Fitting an antibody to human PPT2

The surface our antibody covers on human lysosomal thioesterase PPT2 is a patch of short helices and loops, where aromatic and aliphatic side chains lie among charged ones. The binder is an Fv, a pair of heavy-chain and light-chain variable domains. All structures here are modeled, so every effect on binding is a prediction rather than a measurement.

The target sequence is: SYKPVIVVHGLFDSSYSFRHLLEYINETHPGTVVTVLDLFDGRESLRPLWEQVQGFREAVVPIMAKAPQGVHLICYSQGGLVCRALLSVMDDHNVDSFISLSSPQMGQYGDTDYLKWLFPTSMRSNLYRICYSPWGQEFSICNYWHDPHHDDLYLNASSFLALINGERDHPNATVWRKNFLRVGHLVLIGGPDDGVITPWQSSFFGFYDANETVLEMEEQLVYLRDSFGLKTLLARGAIVRCPMAGISHTAWHSNRTLYETCIEPWLS

The starting design is: VH: QVQLVQSGAEVKKPGSSVKVSCKASGGTFSDYAISWVRQAPGQGLEYLGYIIPIFGTANYNEKFKGRVTITADKSTSTAYMELSSLRSEDTAVYYCARVDYTTFGSYGMDVWGQGTMVTVSS VL: DVVMTQSPLSLPVTLGQPASISCRSSQSLVYKDGNTFLNWFQQRPGQSPRRLIYKVSNRDSGVPDRFSGSGSGTDFTLKISRVEAEDVGVYYCMQGTHWPYTFGQGTKLEIK

Structure prediction before any mutation:
């Protein structure tokens, strides 16, 4: 039988968005128990990410307990950050494949559809003013906002991303690294036509330098210092990179070719 | 100069709702957050919550147990606070206040509305 | 919630004399970026509150230089070097570091 699959959704999202993904899993892996977690839906996805991590932790514990052979995680967009933090804080997780589906793993520096609702077209250059403040950090988008032109503010004010990346000192950093390294495979999925994740290479742990030139994962200080285990995982052969062009942000979980190429092989 | 003008006084019965408006003029509405604070007669100040208009959602003081709703309409530069299931202890002056985040140290409510008296009596 | 405790609660002062108001928080107000979000407000009789001081010691525009703020961590002070008639009112400290943000109980300043 196949390991159970746990699905974690993204910003302004809900479990319904994954109906096609569920169909694909049922066709290729019949009998697989798939749970799409129905927490922090819609506007609740703007709650602080640490609050979301705690809530998702409570939901996954009984699922993992029923599956001592292990589980898989498929985590979409913002959900990929929730899942990575979850793997760091749980010393008893049994995750084999962590599948990160177009997630802003190194942060976000770009306009999103919900920001355009309230803010003019030059939003990304100004958002640091609210995000790197106490009241801004009470909202999830600000927890992973990463302005490459104000890196000092990011490093000092980020309540989430700078911590789980090991970019700011934390007493639990060594334990978090150990816990994260328990994962069997890290599967990174994303592509240049996503349209939301900015830079799209954030899904592969790449990000902008101060000149907005993308540095790939292996050029990032967090990789070179092995702050949370990326270098160790790569050396083990545990990191799978699966880029695919032609897929927009909302289509990652409803594209059959993407599923067959990048997801299906990792659902043992 | 930034000004905040609130809607007029209201008299309400227990169990009903009140919706107070706060119209901002001057400055750019997207450059600040709007806080709501109340003051019962002869009492101190109590923080209800705030909205950051660019996110379209608010952060609430849990003390009010889901009774408060804070919204913003950027087309009219107006914030709203609605308090439901009113009780006599909700009698207070309700203030809106701007939180200016354009400087890294200028947090806190630097511009206040004139206040809206809400009286809850049967 | 962070409790903010002011002392004294009532402060009668002779015109032209100094005044000092203490504010203590139940936990450190130092935020992760090193800033301390402690504010002071003045509420004159019949008026809305007015911010005087932000981030412990920074005077707002238009606030007379006889007002000063100091302190660190959990202990903060507002001083008025020479009290004037227009200073009558209630003074509040407020912390903006830990959600939900909270106020002290207020200190009523009166001319005796």
């Amino acid at each position: 039988s196949y390991k159970p699959v746990i699905v974690v959704h993204g910003l302004f999202d809900s479990s319904y968005s994954f109906r096609h993904l569920l169909e694909y899993i049922n066709e290729t892996h019949p009998g697989t128990v798939v749970t799409v977690l129905d927490l922090f839906d819609g506007r609740e996805s703007l709650r602080p990410l640490w609050e979301q991590v705690q809530g998702f932790r409570e939901a996954v514990v009984p699922i993992m307990a029923k599956a001592p052979q292990g589980v898989h995680l498929i985590c979409y967009s913002q959900g990929g950050l929730v899942c990575r933090a979850l793997l760091s804080v749980m010393d008893d997780h049994n995750v084999d494949s962590f599948i990160s589906l177009s997630s802003p793993q190194m942060g976000q520096y770009g306009d999103t559809d919900y920001l355009k609702w309230l803010f003019p077209t030059s939003m990304r250059s100004n958002l640091y003013r609210i995000c790197y403040s106490p009241w801004g950090q009470e909202f999830s988008i600000c927890n992973y906002w990463h302005d490459p032109h104000h890196d000092d503010l990011y490093l000092n004010a980020s309540s989430f991303l700078a911590l789980i990346n090991g970019e700011r000192d934390h007493p639990n950093a060594t334990v978090w690294r150990k816990n994260f390294l328990r994962v069997g495979h890290l599967v990174l999925i994303g592509g240049p036509d996503d349209g939301v994740i900015t830079p799209w290479q954030s899904s592969f742990f790449g990000f902008y330098d101060a000149n907005e030139t993308v540095l790939e994962m292996e050029e990032q200080l967090v990789y070179l210092r092995d702050s949370f285990g990326l270098k160790t995982l790569l050396a083990r052969g545990a990191i799978v990179r699966c880029p695919m062009a032609g897929i927009s942000h909302t289509a990652w979980h409803s594209n059959r070719t993407l599923y067959e190429t990048c997801i299906e092989p990792w659902l043992s | 100069q930034v000004q905040l003008v609130q809607s007029g006084a209201e008299v309400k019965k227990p169990g009903s709702s009140v919706k107070v408006s706060c119209k901002a003029s001057g400055g750019t509405f997207s450059d600040y957050a709007i806080s709501w604070v109340r003051q019962a007669p002869g009492q101190g100040l109590e923080y209800l919550g705030y909205i950051i208009p660019i996110f379209g959602t608010a952060n609430y003081n849990e003390k009010f147990k889901g009774r408060v709703t804070i919204t913003a309409d950027k087309s009219t530069s107006t914030a709203y606070m609605e308090l439901s299931s009113l009780r006599s202890e909700d009698t207070a002056v309700y203030y809106c206040a701007r939180v200016d985040y354009t400087t890294f140290g200028s947090y806190g409510m630097d511009v206040w509305g004139q206040g809206t008296m809400v009286t809850v009596s049967s | 919630d962070v409790v903010m405790t002011q002392s004294p609660l009532s402060l009668p002062v002779t015109l032209g004399q100094p005044a000092s108001i203490s504010c203590r928080s139940s936990q450190s107000l130092v935020y992760k970026d090193g800033n301390t979000f402690l504010n002071w407000f003045q509420q004159r009789p019949g008026q809305s509150p007015r911010r005087l001081i932000y981030k412990v010691s920074n005077r707002d525009s238009g606030v007379p230089d006889r007002f000063s703020g100091s302190g660190s961590g959990t202990d903060f002070t507002l001083k008025i070097s020479r009290v004037e008639a227009e200073d009558v009112g209630v003074y509040y400290c407020m912390q903006g570091t830990h959600w939900p943000y909270t106020f002290g109980q207020g200190t009523k300043l009166e001319i005796k």

Numbering runs sequentially along each chain, following no antibody convention. Each variant is made from, and compared with, the best design so far, which we call the template.

We begin with heavy-chain Asp31→Ser, in CDR-H1, which the calculation strongly disfavors. Neither side chain holds a steady contact with PPT2. Elsewhere, heavy-chain Phe55 leaves target Ile141, and heavy-chain Gly56 loses its backbone hydrogen bond to target Arg43, but nothing at the changed position explains so large a penalty.

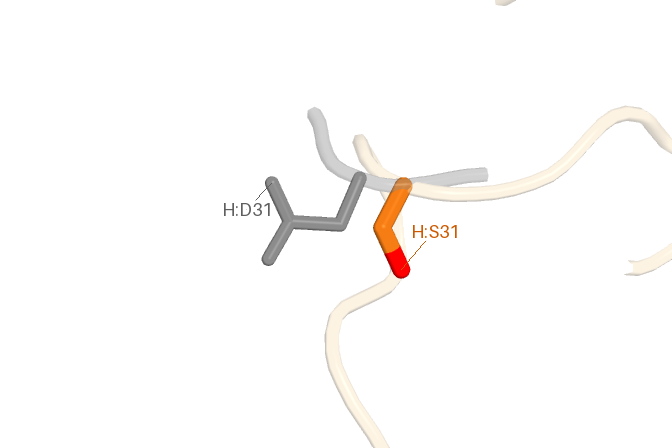
Heavy-chain Asp31→Ser has no target residue near enough to draw; close-ups show old side chains in gray, new ones in orange and target residues in blue. Dashes in these pictures mark polar contacts in a single prediction; a bond that most other predictions lack is treated as absent in the text.

Next, heavy-chain Thr103→Glu with light-chain Lys32→Asp/Phe37→Tyr is also strongly disfavored. In CDR-L1, Lys32 rests against target Ala157 and Ser159, near the like charge of target Arg168. Aspartate trades those contacts for a salt bridge to that arginine. The new tyrosine adds target Trp135, while the glutamate finds no steady partner. The lost packing may outweigh the charge pairing, though no single change can be blamed.

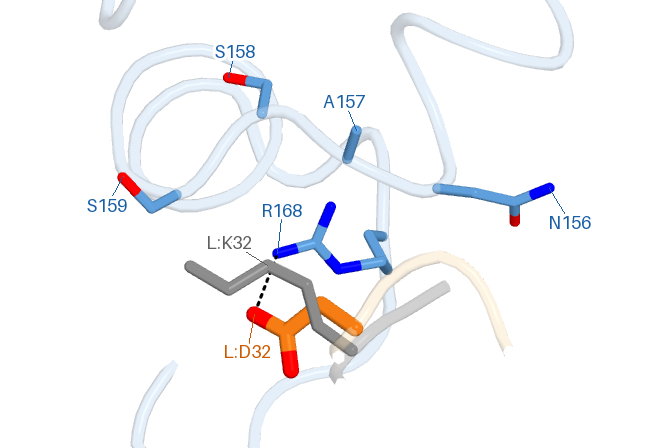
Light-chain Lys32→Asp is shown with target Asn156, Ala157, Ser159 and Arg168.

Heavy-chain Asp31→Phe with light-chain Tyr31→Trp/Lys32→Arg is strongly favored by the calculation. The phenylalanine reaches target Met123 and Asn126. The tryptophan keeps tyrosine's contacts with target Ser133 and Pro134 and spreads onto Tyr132, Gln137 and Ala157. The arginine retains lysine's contacts, adds target Asn156 and hydrogen-bonds to the backbone of target Ala157, despite the positive charge nearby. Broader coverage plausibly explains the gain, and all three changes enter the template.

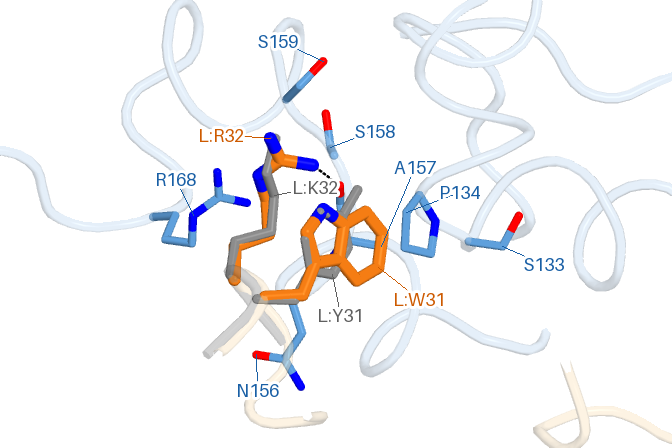
Light-chain Tyr31→Trp/Lys32→Arg is shown with target Ser133, Pro134, Asn156, Ala157 and Arg168.

With heavy-chain Phe31→Ser, the calculation shows no real preference. Serine gives up target Met123 and Asn126, so those contacts seem dispensable, which suggests that the light-chain pair supplies much of the preceding gain. The template keeps phenylalanine.

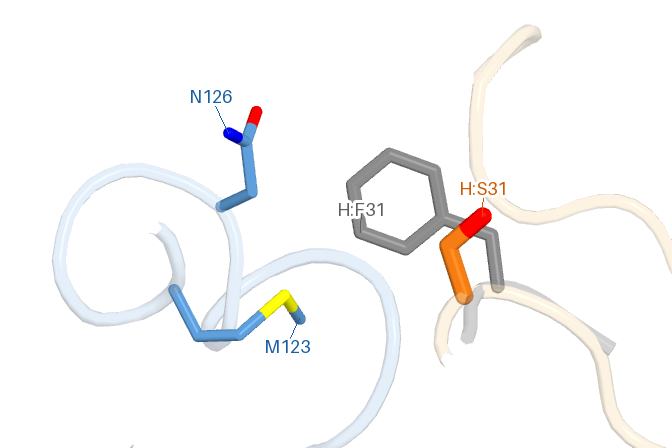
Heavy-chain Phe31→Ser appears beside target Met123 and Asn126.

In CDR-L3, light-chain Thr97→Val/Tyr101→Trp is disfavored. Valine, like threonine, only grazes target Pro134, while tryptophan keeps target Trp135 and adds Pro134. However, heavy-chain Thr102, Phe104 and Tyr107 all lose interactions with target Arg129. Perhaps the bulkier ring displaces the neighboring CDR-H3 loop.

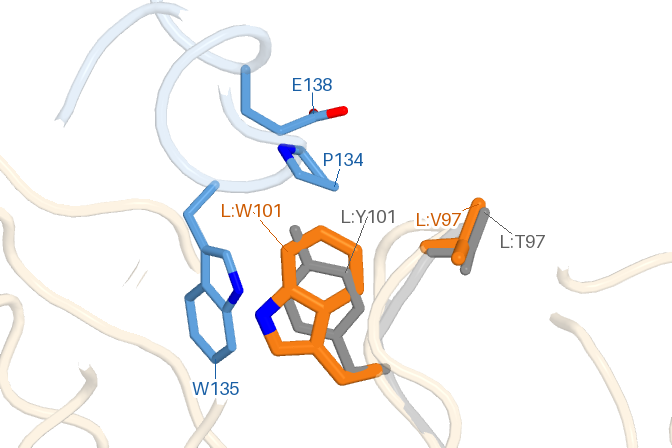
Light-chain Thr97→Val/Tyr101→Trp is drawn with target Pro134, Trp135 and Glu138.

Heavy-chain Tyr101→Phe/Thr102→Asp with light-chain Tyr101→Arg is favored. In CDR-H3, phenylalanine retains target Arg129 and Ile130 and adds Ser133 and Trp135, while aspartate preserves the backbone hydrogen bond to target Arg129. The light-chain arginine still lies against target Trp135 and now forms a salt bridge with target Glu138, which also gains a hydrogen bond from heavy-chain Tyr50. Arginine's long stem and charged tip seem suited to a ring beside an acid, although its contribution is not isolated. All three changes carry forward.

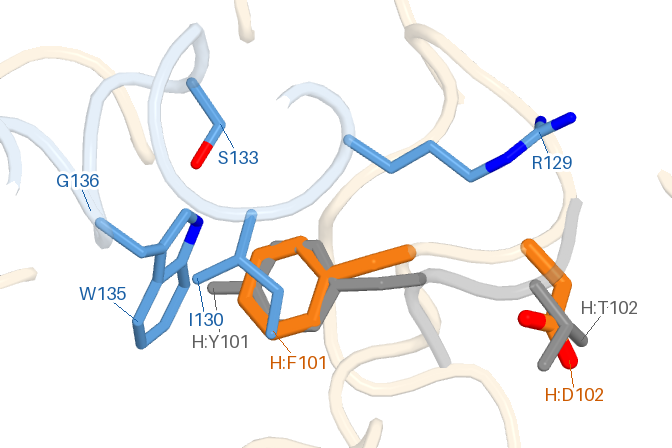
Heavy-chain Tyr101→Phe/Thr102→Asp is shown with target Arg129, Ile130, Ser133 and Trp135.

Heavy-chain Gly56→Glu/Thr103→Glu with light-chain Phe37→Tyr/Gly96→Ser is neither favored nor disfavored. In CDR-H2, Glu56 adds a salt bridge to the existing backbone bond with target Arg43, and light-chain Ser96 firms up a faint contact with target Trp135. The tyrosine simply keeps target Pro134, and heavy-chain Glu103 brushes target Arg129. Heavy-chain Asn59 loses its hydrogen bond to target Arg47, possibly offsetting the gains. The template stands.

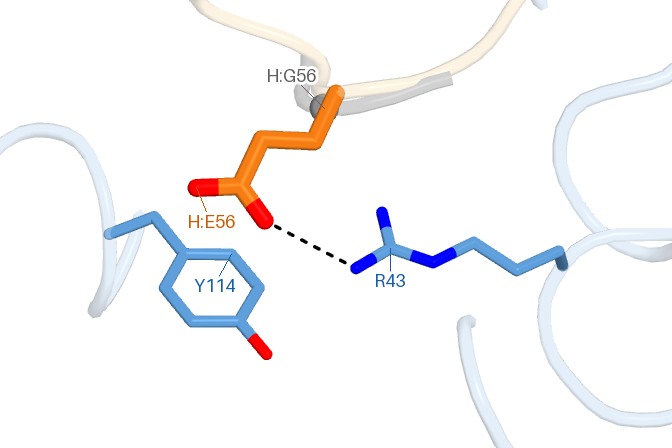
Heavy-chain Gly56→Glu appears with target Arg43 and Tyr114.

A related variant, heavy-chain Gly56→Glu/Thr57→Ala/Thr103→Glu with light-chain Phe37→Tyr/Asn58→Asp, also comes out level. Here the side chain of heavy-chain Glu56 hydrogen-bonds to target Tyr114. Alanine keeps threonine's contact with target Phe139 but loses Leu46, and light-chain position 58 has no steady partner before or after. Nothing is retained.

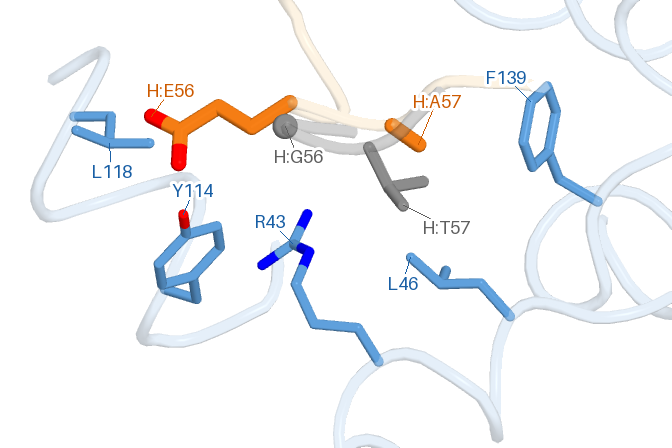
Heavy-chain Gly56→Glu/Thr57→Ala is drawn with target Arg43, Leu46, Tyr114 and Phe139.

Heavy-chain Phe31→Ser/Thr103→Glu with light-chain Gly96→Ser leaves the calculation indifferent and the template intact. The phenylalanine by now touches target Met123, Asn126, Arg129 and Ile130, whereas its replacement only skims Met123 and Ile130. Again the ring looks optional, though the light-chain serine's contact with target Trp135 could be compensating.

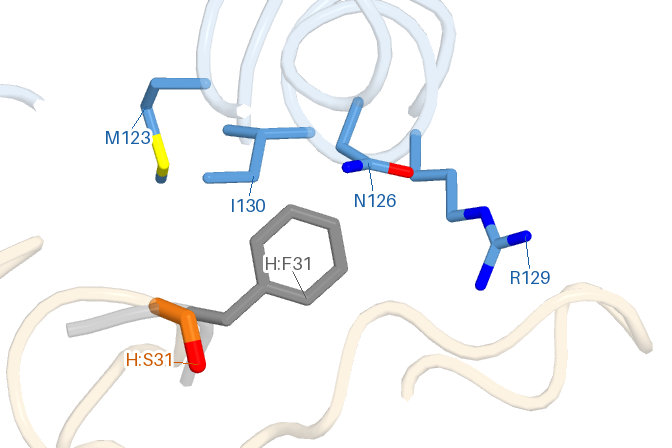
Heavy-chain Phe31→Ser is shown with target Met123, Asn126, Arg129 and Ile130.

Heavy-chain Gly56→Glu/Thr57→Ala/Thr103→Glu/Phe104→Tyr with light-chain Gly96→Ser roughly ties with the template and is set aside. Heavy-chain Glu56 pairs with target Arg43 and leans on Leu118, but the tyrosine loses phenylalanine's contact with target Leu153. Gains and losses may cancel.

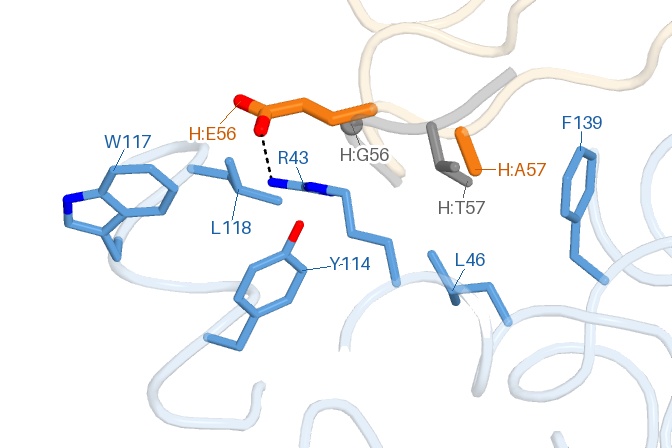
Heavy-chain Gly56→Glu/Thr57→Ala appears with target Arg43, Leu46, Leu118 and Phe139.

The smaller set of heavy-chain Gly56→Glu/Thr103→Glu with light-chain Gly96→Ser is likewise neutral, so the template stays. A salt bridge replaces the backbone hydrogen bond from heavy-chain position 56 to target Arg43. No variant carrying this glutamate pulls ahead, perhaps because pairing surface charges scarcely repays the cost of stripping their water.

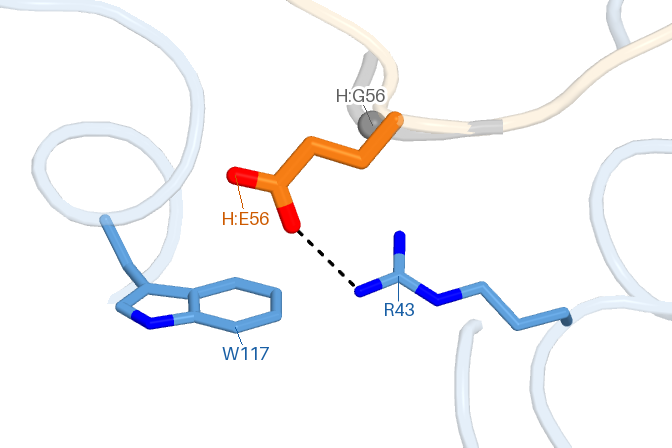
Heavy-chain Gly56→Glu is drawn beside target Arg43 and Trp117.

Heavy-chain Thr57→Ala/Thr103→Glu/Gly108→Pro with light-chain Gly96→Ser is slightly favored. Proline and serine both settle against target Trp135, where the glycines made little or no contact, and heavy-chain Ser106 gains a hydrogen bond to it. Alanine releases target Leu46, and glutamate merely grazes target Tyr128, Arg129 and Leu153. Proline, the only change not seen in the neutral variants, may stiffen CDR-H3, but it is never tested alone. All four join the template.

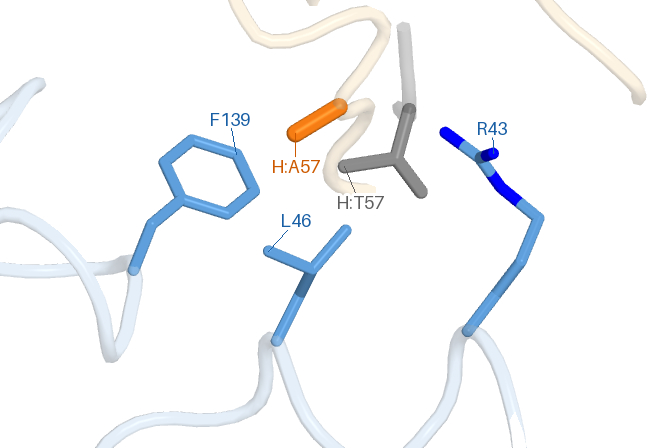
Heavy-chain Thr57→Ala is shown with target Arg43, Leu46 and Phe139.

Heavy-chain Ile52→Met/Val99→Leu with light-chain Arg101→Ile is disfavored by the calculation. Methionine adds target Trp135 to Ile130 and Phe139, and leucine keeps valine's contact with that tryptophan. The light-chain isoleucine, however, hardly reaches it, and target Glu138 loses both its salt bridge and its hydrogen bond from heavy-chain Tyr50. Breaking that polar network is a likely cost.

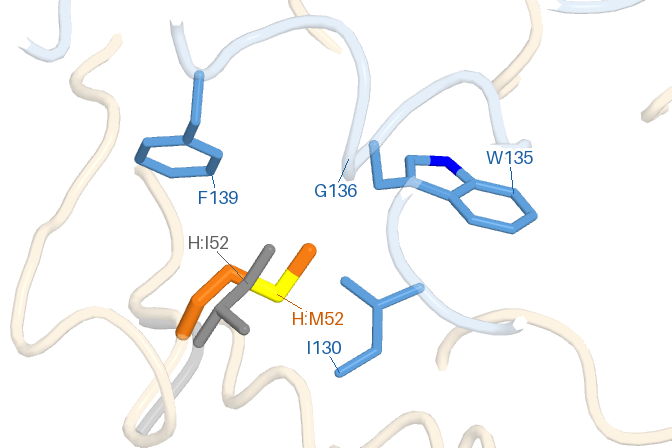
Heavy-chain Ile52→Met appears with target Ile130, Trp135 and Phe139.

Heavy-chain Ala57→Val/Phe101→Asp is disfavored too. Valine shifts from target Phe139 to Arg43 and Leu46. Aspartate abandons the ring's contacts with target Ile130, Ser133 and Trp135 and only brushes Arg129. A small acid probably suits this largely hydrophobic spot poorly, though valine may share the blame.

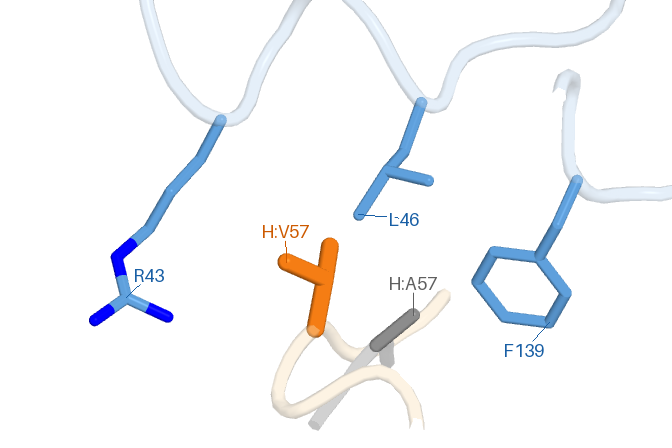
Heavy-chain Ala57→Val is drawn with target Arg43, Leu46 and Phe139.

The best design overall therefore carries heavy-chain Asp31→Phe/Thr57→Ala/Tyr101→Phe/Thr102→Asp/Thr103→Glu/Gly108→Pro and light-chain Tyr31→Trp/Lys32→Arg/Gly96→Ser/Tyr101→Arg. The calculation strongly favors it over the start and models its interface with confidence.

Its sequence is: VH: QVQLVQSGAEVKKPGSSVKVSCKASGGTFSFYAISWVRQAPGQGLEYLGYIIPIFGAANYNEKFKGRVTITADKSTSTAYMELSSLRSEDTAVYYCARVDFDEFGSYPMDVWGQGTMVTVSS VL: DVVMTQSPLSLPVTLGQPASISCRSSQSLVWRDGNTFLNWFQQRPGQSPRRLIYKVSNRDSGVPDRFSGSGSGTDFTLKISRVEAEDVGVYYCMQSTHWPRTFGQGTKLEIK

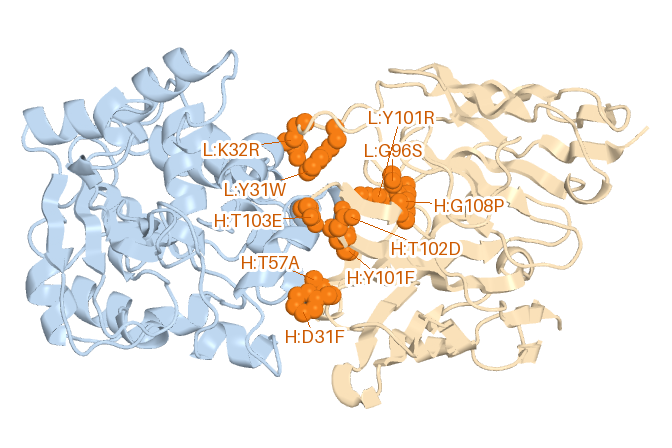
The whole final complex shows PPT2 in pale blue and the binder in pale orange, with side chains that differ from the start as orange spheres.

So what does PPT2 want from a binder? The predictions favor surrounding target Trp135 with aromatic and compact side chains, notably heavy-chain Tyr50, Val99, Phe101 and Pro108 and light-chain Ser96, while light-chain Arg101 pairs with target Glu138. They favor a broad aromatic at light-chain 31, over target Tyr132 to Pro134, together with a long hydrogen-bond donor at light-chain 32, beside target Ala157. Hydrophobic heavy-chain Ile52, Ile54 and Phe55 cover the patch around target Phe119, Leu127 and Ile130.

Heavy-chain 31 appears tolerant of serine once the CDR-L1 changes are present, and an acid at heavy-chain 56 brings no evident predicted benefit. The choices to avoid, each judged only alongside other changes, are aspartate at light-chain 32 or heavy-chain 101, and tryptophan or isoleucine at light-chain 101. On this surface, the predictions favor charge pairing when it comes with close packing around the central tryptophan.